# A nanobody against a CBS domain-containing protein from Actinomycetes

The surface our nanobody covers mixes two kinds of chemistry: a patch rich in alanine, glycine and valine, and charged side chains on the neighbouring helices and a strand. Every structure and binding effect here comes from computation, and none has been measured.

Target: MPLLSARRLARRATLVTPDTPLAEAVRRAHTDHAGALVVVDHDGAPRGLVSEKAVTQTPEHRRPWVTVGDLTRGLEPDLTLPADLRGEALIEALRRAPAPEYLLLEPDGRVYGVLTVSDVDRTFTGI

Starting nanobody: DVQLVESGGGLVQPGGSLRLSCAASESIVSDHTMAWYRQGPGEQRELVAVISLIGLTNYADSVKGRFTISRDNAKNMVYLLMSNLRPEDTAVYYCNRENKDPWGQGTQVTVSS

In silico complex, binder last:
């Protein structure tokens, strides 16, 4: 339990604005070697996560003309977690609002990264 | 029924390279985030690498910079290119759709001088 840390488990995210073309956002994420795409406003405040299923349903020739804003899943309060969560507090947060992915936020509301539940050792979570 | 067949393992010296392949039945690869796991003797399976539906990747710290996961949705295949192999990489390697039944038989990788 003491070794569980949201910061250590986080995936690096490429941050894009809602008006970013989908093709560009995906290209940036690959170039950055990022593990996630996160949509932020121009001030850096989180707006949501890009729906990868919606991306795959968008034909490749249309992606330069579609924006990530059209494919963003909005933020529910339960889909954001403090980046400082550790140990039992992290486990309880995951169990309270089960989701495949969460945005990790700094105390000032900036995006730290993305926590993906499949990355957490199942022996600690029981999921 | 879902079937997963891993191949490409073998015996290799430290510093060597191997390319693992995973053939999936049906449209498993194109519909799922896919991952490679490994299991050493007496150990639990551990996540090695993951590739999302749109090709975003993450790796266990122990393999970052040495392993590369990729997918070919048209062929329903997943790959793991392993470079600069070390004895601690010795394990049976499995591909899977994020730790769900069923599993394949795996492919043995042995790194030894």
């Amino acid at each position: 339990m003491p070794l569980l840390s949201a910061r250590r488990l986080a995936r690096r995210a490429t941050l894009v604005t809602p008006d970013t073309p989908l093709a560009e956002a995906v290209r940036r994420a690959h170039t950055d070697h990022a593990g996630a795409l996160v949509v932020v406003d121009h001030d850096g405040a989180p707006r949501g996560l890009v729906s990868e299923k919606a991306v795959t349903q968008t034909p490749e020739h249309r992606r330069p003309w579609v924006t990530v804003g059209d494919l963003t899943r909005g933020l529910e309060p339960d889909l954001t977690l403090p980046a400082d969560l550790r140990g039992e507090a992290l486990i309880e947060a995951l169990r309270r609002a089960p989701a495949p992915e969460y945005l990790l936020l700094e105390p000032d509301g900036r995006v730290y990264g993305v926590l993906t539940v499949s990355d957490v050792d199942r022996t600690f979570t029981g999921i | 029924d879902v079937q997963l067949v891993e191949s490409g393992g073998g015996l290799v010296q430290p510093g060597g390279s191997l390319r693992l392949s995973c053939a999936a039945s049906e449209s498993i690869v194109s519909d799922h985030t896919m991952a490679w796991y490994r299991q050493g003797p007496g150990e639990q399976r551990e996540l090695v690498a993951v590739i999302s539906l749109i090709g975003l990747t993450n790796y266990a710290d122990s393999v970052k910079g040495r392993f590369t996961i990729s997918r070919d949705n048209a062929k329903n295949m997943v790959y793991l290119l392993m470079s600069n192999l070390r004895p601690e990489d010795t394990a049976v390697y499995y591909c899977n759709r994020e730790n769900k039944d069923p599993w394949g038989q795996g492919t043995q990788v042995t790194v030894s001088s």

Numbering runs sequentially along each chain, without an antibody scheme. The binder's CDR2 loop makes most of the starting contacts, CDR3 reaches the target's S118 and R122, and framework L47 rests against the target's D119. Every change is to the binder, and each mutant is built on and compared with the best design so far.

## S52->G/L53->F

Q: Does S52->G/L53->F give a stronger binder, a weaker binder, or no change?

A: A much weaker binder, by prediction. Both original CDR2 residues hydrogen-bond to the target's E52, S52 through its side chain and L53 through its backbone, and L53 also lies against the target's K53. The mutant has no reliable placement. Glycine's missing hydroxyl or phenylalanine's bulk could be responsible.

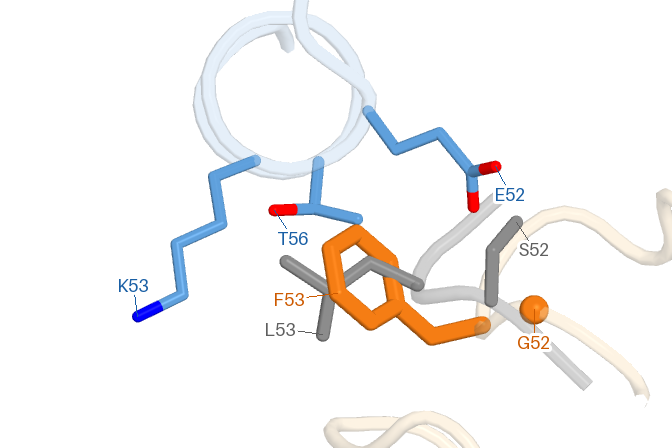
S52->G/L53->F near the target's E52, K53 and T56, with old side chains gray, new ones orange and target residues blue. The close-ups each come from a single predicted structure, whose polar contacts are dashed; the text goes by what most predictions agree on, which may be fewer bonds.

## S52->E/E98->S

Q: Good or bad for predicted binding: S52->E/E98->S?

A: Very bad, with no dependable docking. A glutamate at binder position 52 would face the target's E52, plausibly trading a hydrogen bond for repulsion. In CDR3, serine may be too short to keep E98's bond to the target's S118.

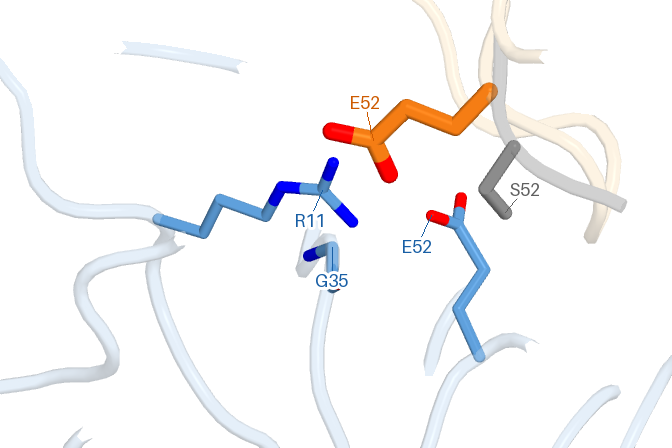
S52->E with the target's R11, G35 and E52.

## G55->D/E98->V

Q: Is modelled binding diminished in the G55->D/E98->V mutant?

A: Yes, greatly. G55 in CDR2 only grazes the target's H30, and aspartate adds charge there, while valine cannot make E98's side-chain hydrogen bond. The new complex is too uncertain to tell us which matters.

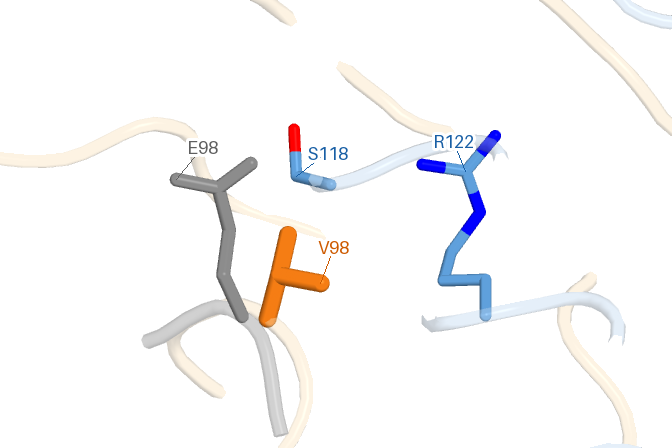
E98->V with the target's S118 and R122.

## I54->Y/E98->V

Q: Where does I54->Y/E98->V belong: stronger, weaker or unchanged?

A: Predicted binding is far weaker, and the pose is unresolved. I54 in CDR2 bonds through its backbone to the target's H30 and E52 and nestles against the target's E52 and V55. Tyrosine may not fit, though E98 again loses its carboxylate too.

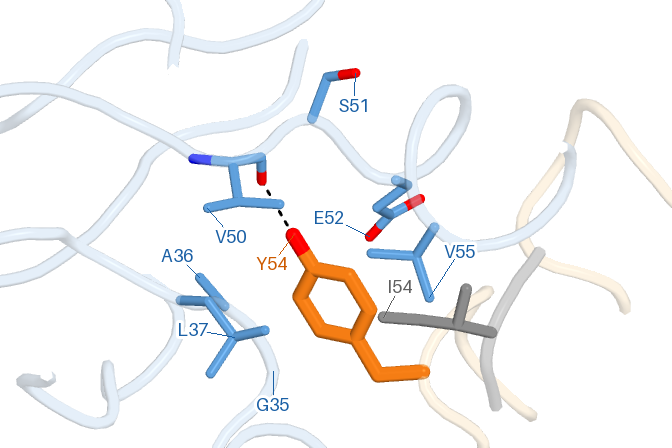
I54->Y with target residues including L37, E52 and V55.

## G55->P/L56->T

Q: Is G55->P/L56->T good or bad for binding?

A: Very bad, the modelling says. L56 in CDR2 covers the target's A29, H30, G35 and A36, a largely nonpolar patch that threonine would probably fill poorly. Proline also restricts the loop's backbone. No trustworthy new contacts emerge.

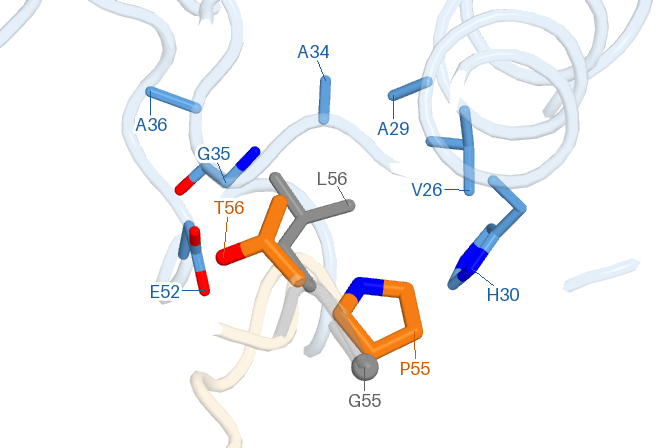
G55->P/L56->T overlaid on the earlier pose, near the target's A29, H30, G35 and A36.

## I54->T/G55->L

Q: Does I54->T/G55->L diminish binding?

A: Yes, sharply in the prediction, which finds no settled arrangement. Threonine offers less hydrophobic surface to the target's V55, and leucine may crowd the spot beside the target's H30.

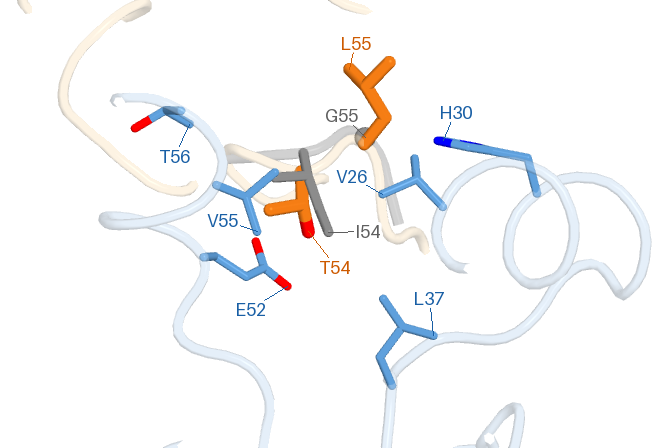
I54->T/G55->L overlaid on the earlier pose, near the target's H30, E52 and V55.

## V50->Q/N99->D

Q: Stronger, weaker or no change with V50->Q/N99->D?

A: Weaker, as computed. V50 in CDR2 leans on the target's R11, and N99 in CDR3 bonds through its backbone to the target's R122. Aspartate near arginine sounds attractive, but the mutant's position is uncertain, and the old contacts do not explain the loss.

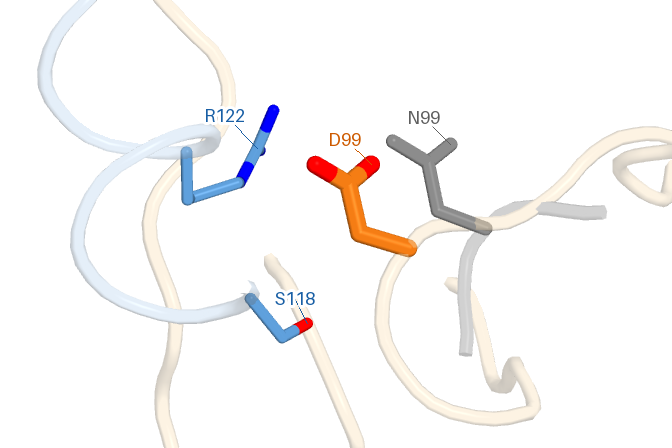
N99->D with the target's S118 and R122.

## S52->R/L56->N

Q: Good or bad for binding: S52->R/L56->N?

A: Predicted to be very bad, without a credible pose. Arginine could complement the target's E52, but is much larger than the serine that bonds there. Asparagine, meanwhile, puts a polar amide on leucine's largely nonpolar patch.

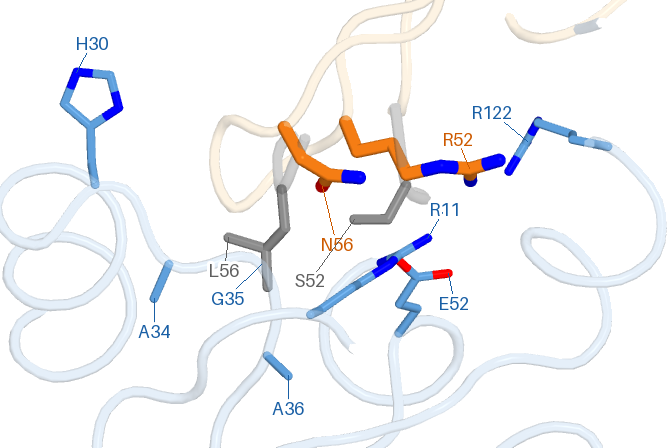
S52->R/L56->N with target residues including H30, G35, A36 and E52.

## T57->W/N99->Y

Q: Is binding diminished by T57->W/N99->Y?

A: Yes, the expected loss is large. T57 in CDR2 just brushes the target's A34 and G35, and N99 meets the target's R122. Either aromatic ring may need more room than it has, although the complex is too poorly defined to show a clash.

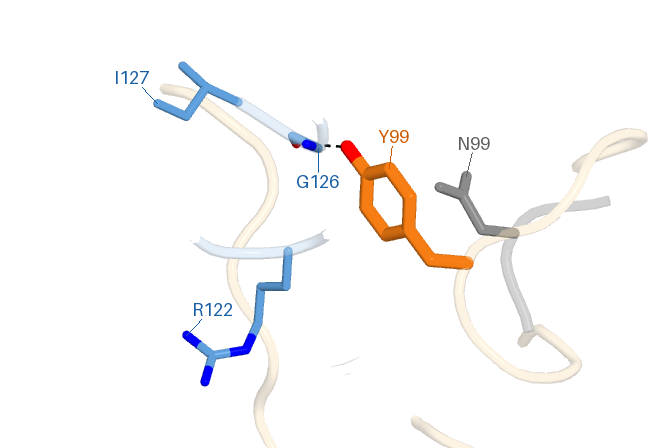
N99->Y with the target's R122, G126 and I127.

## L53->D/T57->L

Q: Which bin takes L53->D/T57->L: stronger, weaker or unchanged?

A: Far weaker in the model, with no firm placement. Aspartate gives up leucine's nonpolar contact with the target's E52 and K53 and brings negative charge near that glutamate. What leucine does at binder position 57 cannot be separated out.

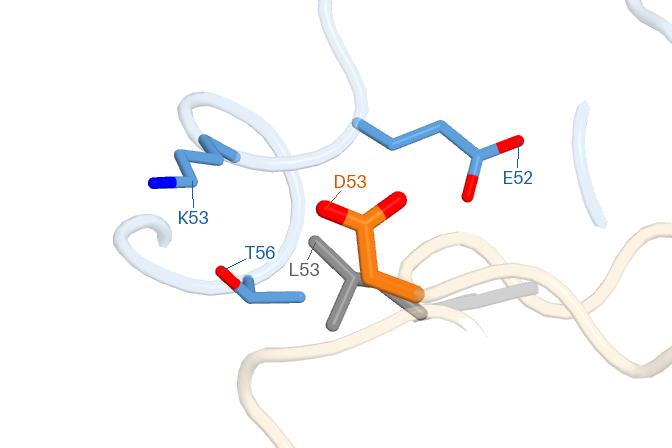
L53->D overlaid on the earlier pose, near the target's E52, K53 and T56.

## T57->F/N58->E

Q: Does T57->F/N58->E help or hurt?

A: It hurts predicted binding severely. N58 in CDR2 lies against the target's R11, so we might hope for a salt bridge from glutamate, but no convincing pose appears. Phenylalanine may be too bulky beside the target's A34 and G35.

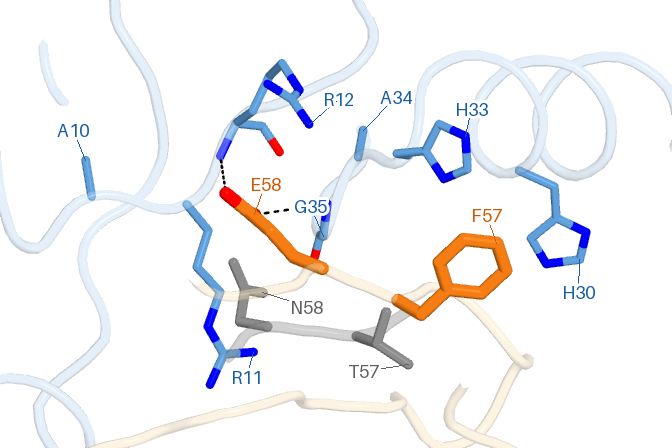
T57->F/N58->E with target residues including R11, A34 and G35.

## V50->P/G55->N

Q: Is binding diminished in the V50->P/G55->N mutant?

A: No, it is predicted to be enhanced. P50 keeps valine's contact with the target's R11, N55 still only skims the target's H30, and E98 loses its hydrogen bond to the target's S118. These contacts do not explain the gain. Loop shape might, since proline limits backbone motion and asparagine can adopt turn conformations typical of glycine. Both changes carry forward into the best design so far.

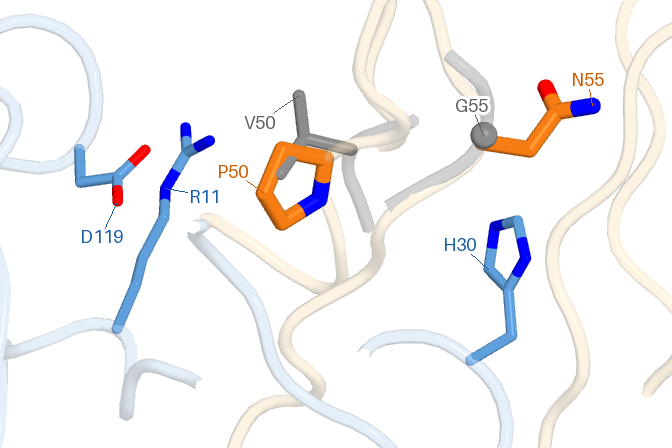
V50->P/G55->N with the target's R11, H30 and D119.

## L56->I/E98->A

Q: Stronger binder, weaker binder or no change: L56->I/E98->A?

A: Much weaker by prediction, and not reliably docked. Isoleucine branches closer to the backbone than leucine, which may spoil the fit over the target's A29, G35 and A36. E98 now hardly reaches the target's S118, but its loss could still matter.

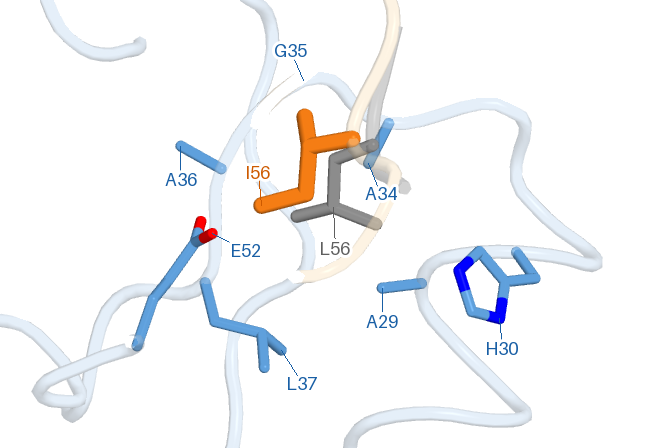
L56->I overlaid on the earlier pose, near the target's A29, H30, G35 and A36.

## P50->G/L56->I

Q: Good or bad for modelled binding: P50->G/L56->I?

A: Very bad, and the pose is again doubtful. Glycine removes the ring that meets the target's R11 and loosens the backbone. Isoleucine at binder position 56 is a suspect in both its mutants, though never tested alone.

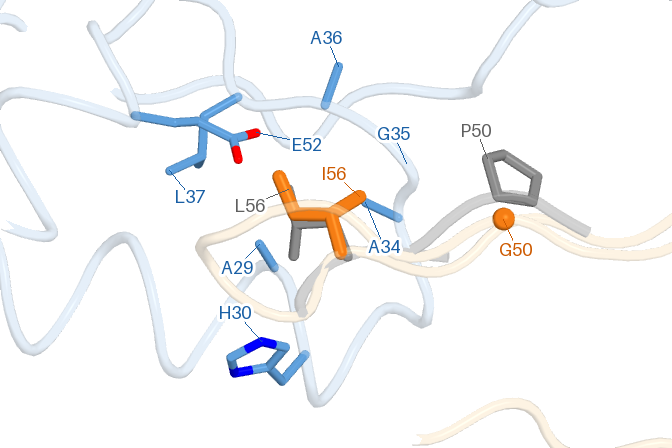
P50->G/L56->I overlaid on the earlier pose, near the target's A29, G35 and A36.

## P50->L/E98->L

Q: Does P50->L/E98->L diminish binding?

A: Yes, computed binding falls steeply, leaving no dependable contacts. Leucine may be too long where proline meets the target's R11, and the other leucine removes a charge near the target's S118.

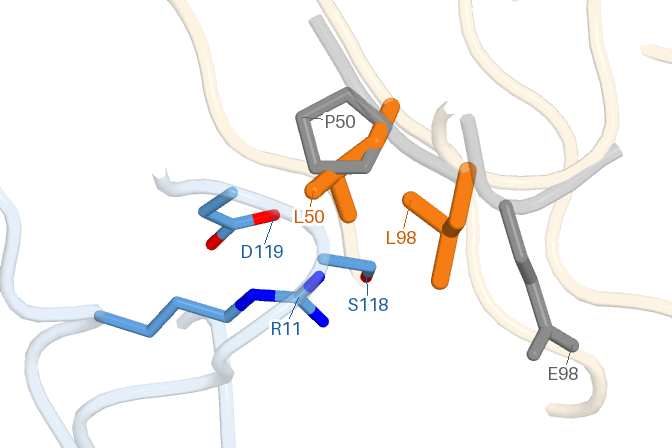
P50->L/E98->L with the target's R11, S118 and D119.

## I54->R/L56->A

Q: How should we sort I54->R/L56->A: stronger, weaker or unchanged?

A: Far weaker, the prediction says, with no clear binding mode. Arginine brings a long, charged chain to the target's V55, and alanine would leave much of leucine's patch uncovered. Losing two hydrophobic contacts is a plausible cause.

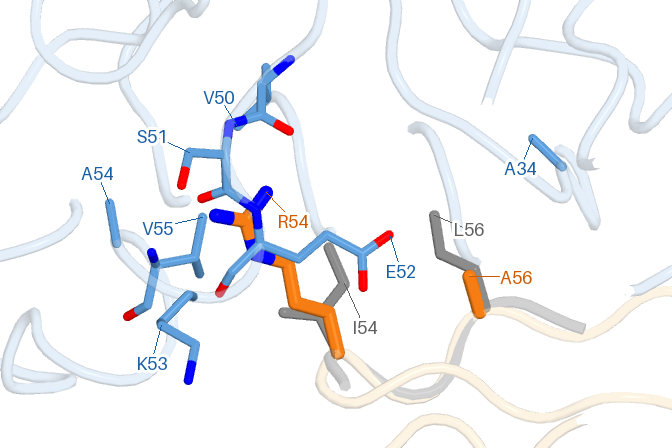
I54->R/L56->A with target residues including A34, E52 and V55.

## T57->I/N58->S

Q: Is T57->I/N58->S good or bad for binding?

A: Good, as modelled. Where T57 only brushed the target's H33, A34 and G35, I57 forms a backbone-to-backbone hydrogen bond with A34. S58 keeps the contact with the target's R11, while L56 loses its contact with the target's H30. Isoleucine branches at the same carbon as threonine, which may suit this backbone, though the smaller serine could equally let the loop settle. Both changes are kept.

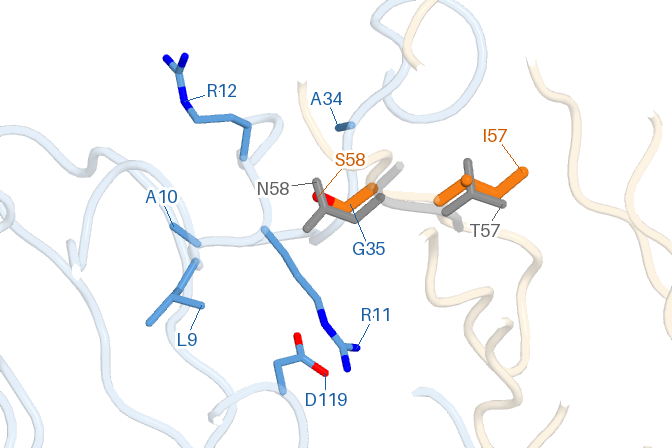
T57->I/N58->S with target residues including R11, A34 and G35.

## The resulting design

The best design overall carries V50->P/G55->N/T57->I/N58->S. It has a confidently modelled interface and is predicted to bind far better than the start.

Final nanobody: DVQLVESGGGLVQPGGSLRLSCAASESIVSDHTMAWYRQGPGEQRELVAPISLINLISYADSVKGRFTISRDNAKNMVYLLMSNLRPEDTAVYYCNRENKDPWGQGTQVTVSS

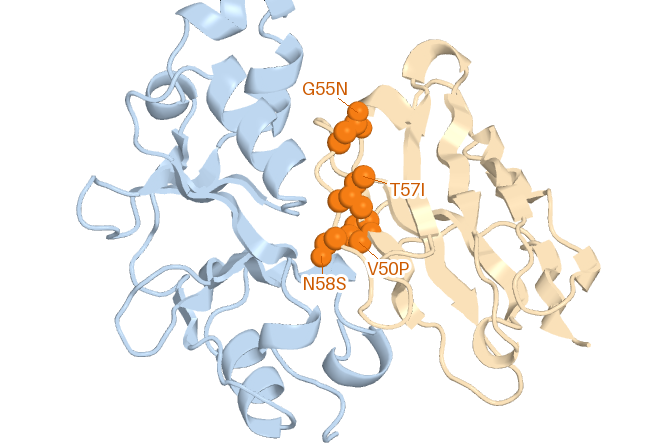
The whole final complex, with the target pale blue, the binder pale orange and side chains that differ from the start as orange spheres.

## What this target wants from a binder

The predictions favor a closely fitted CDR2. Binder S52 offers a small hydrogen-bonding side chain to the target's E52. Aliphatic L53, I54 and L56 cover the target's K53, V55 and alanine-rich patch, with backbone bonds from L53 and I54 reinforcing the fit.

Around that core, the favored pairs are P50 with N55 and I57 with S58. These put compact side chains against the target's R11 and a backbone bond on its A34. Binder L47 rests on the target's D119, and N99 bonds to the target's R122 and the backbone of S118. Binder E98 is best left alone, since every mutant replacing it is predicted weaker, even though its hydrogen bond is dispensable.

The predictions discourage replacing binder residues 52, 53, 54 or 56, placing aromatic rings at 57, and adding charge just because an opposite charge lies nearby. Since every change comes paired, these preferences are inferences about combinations.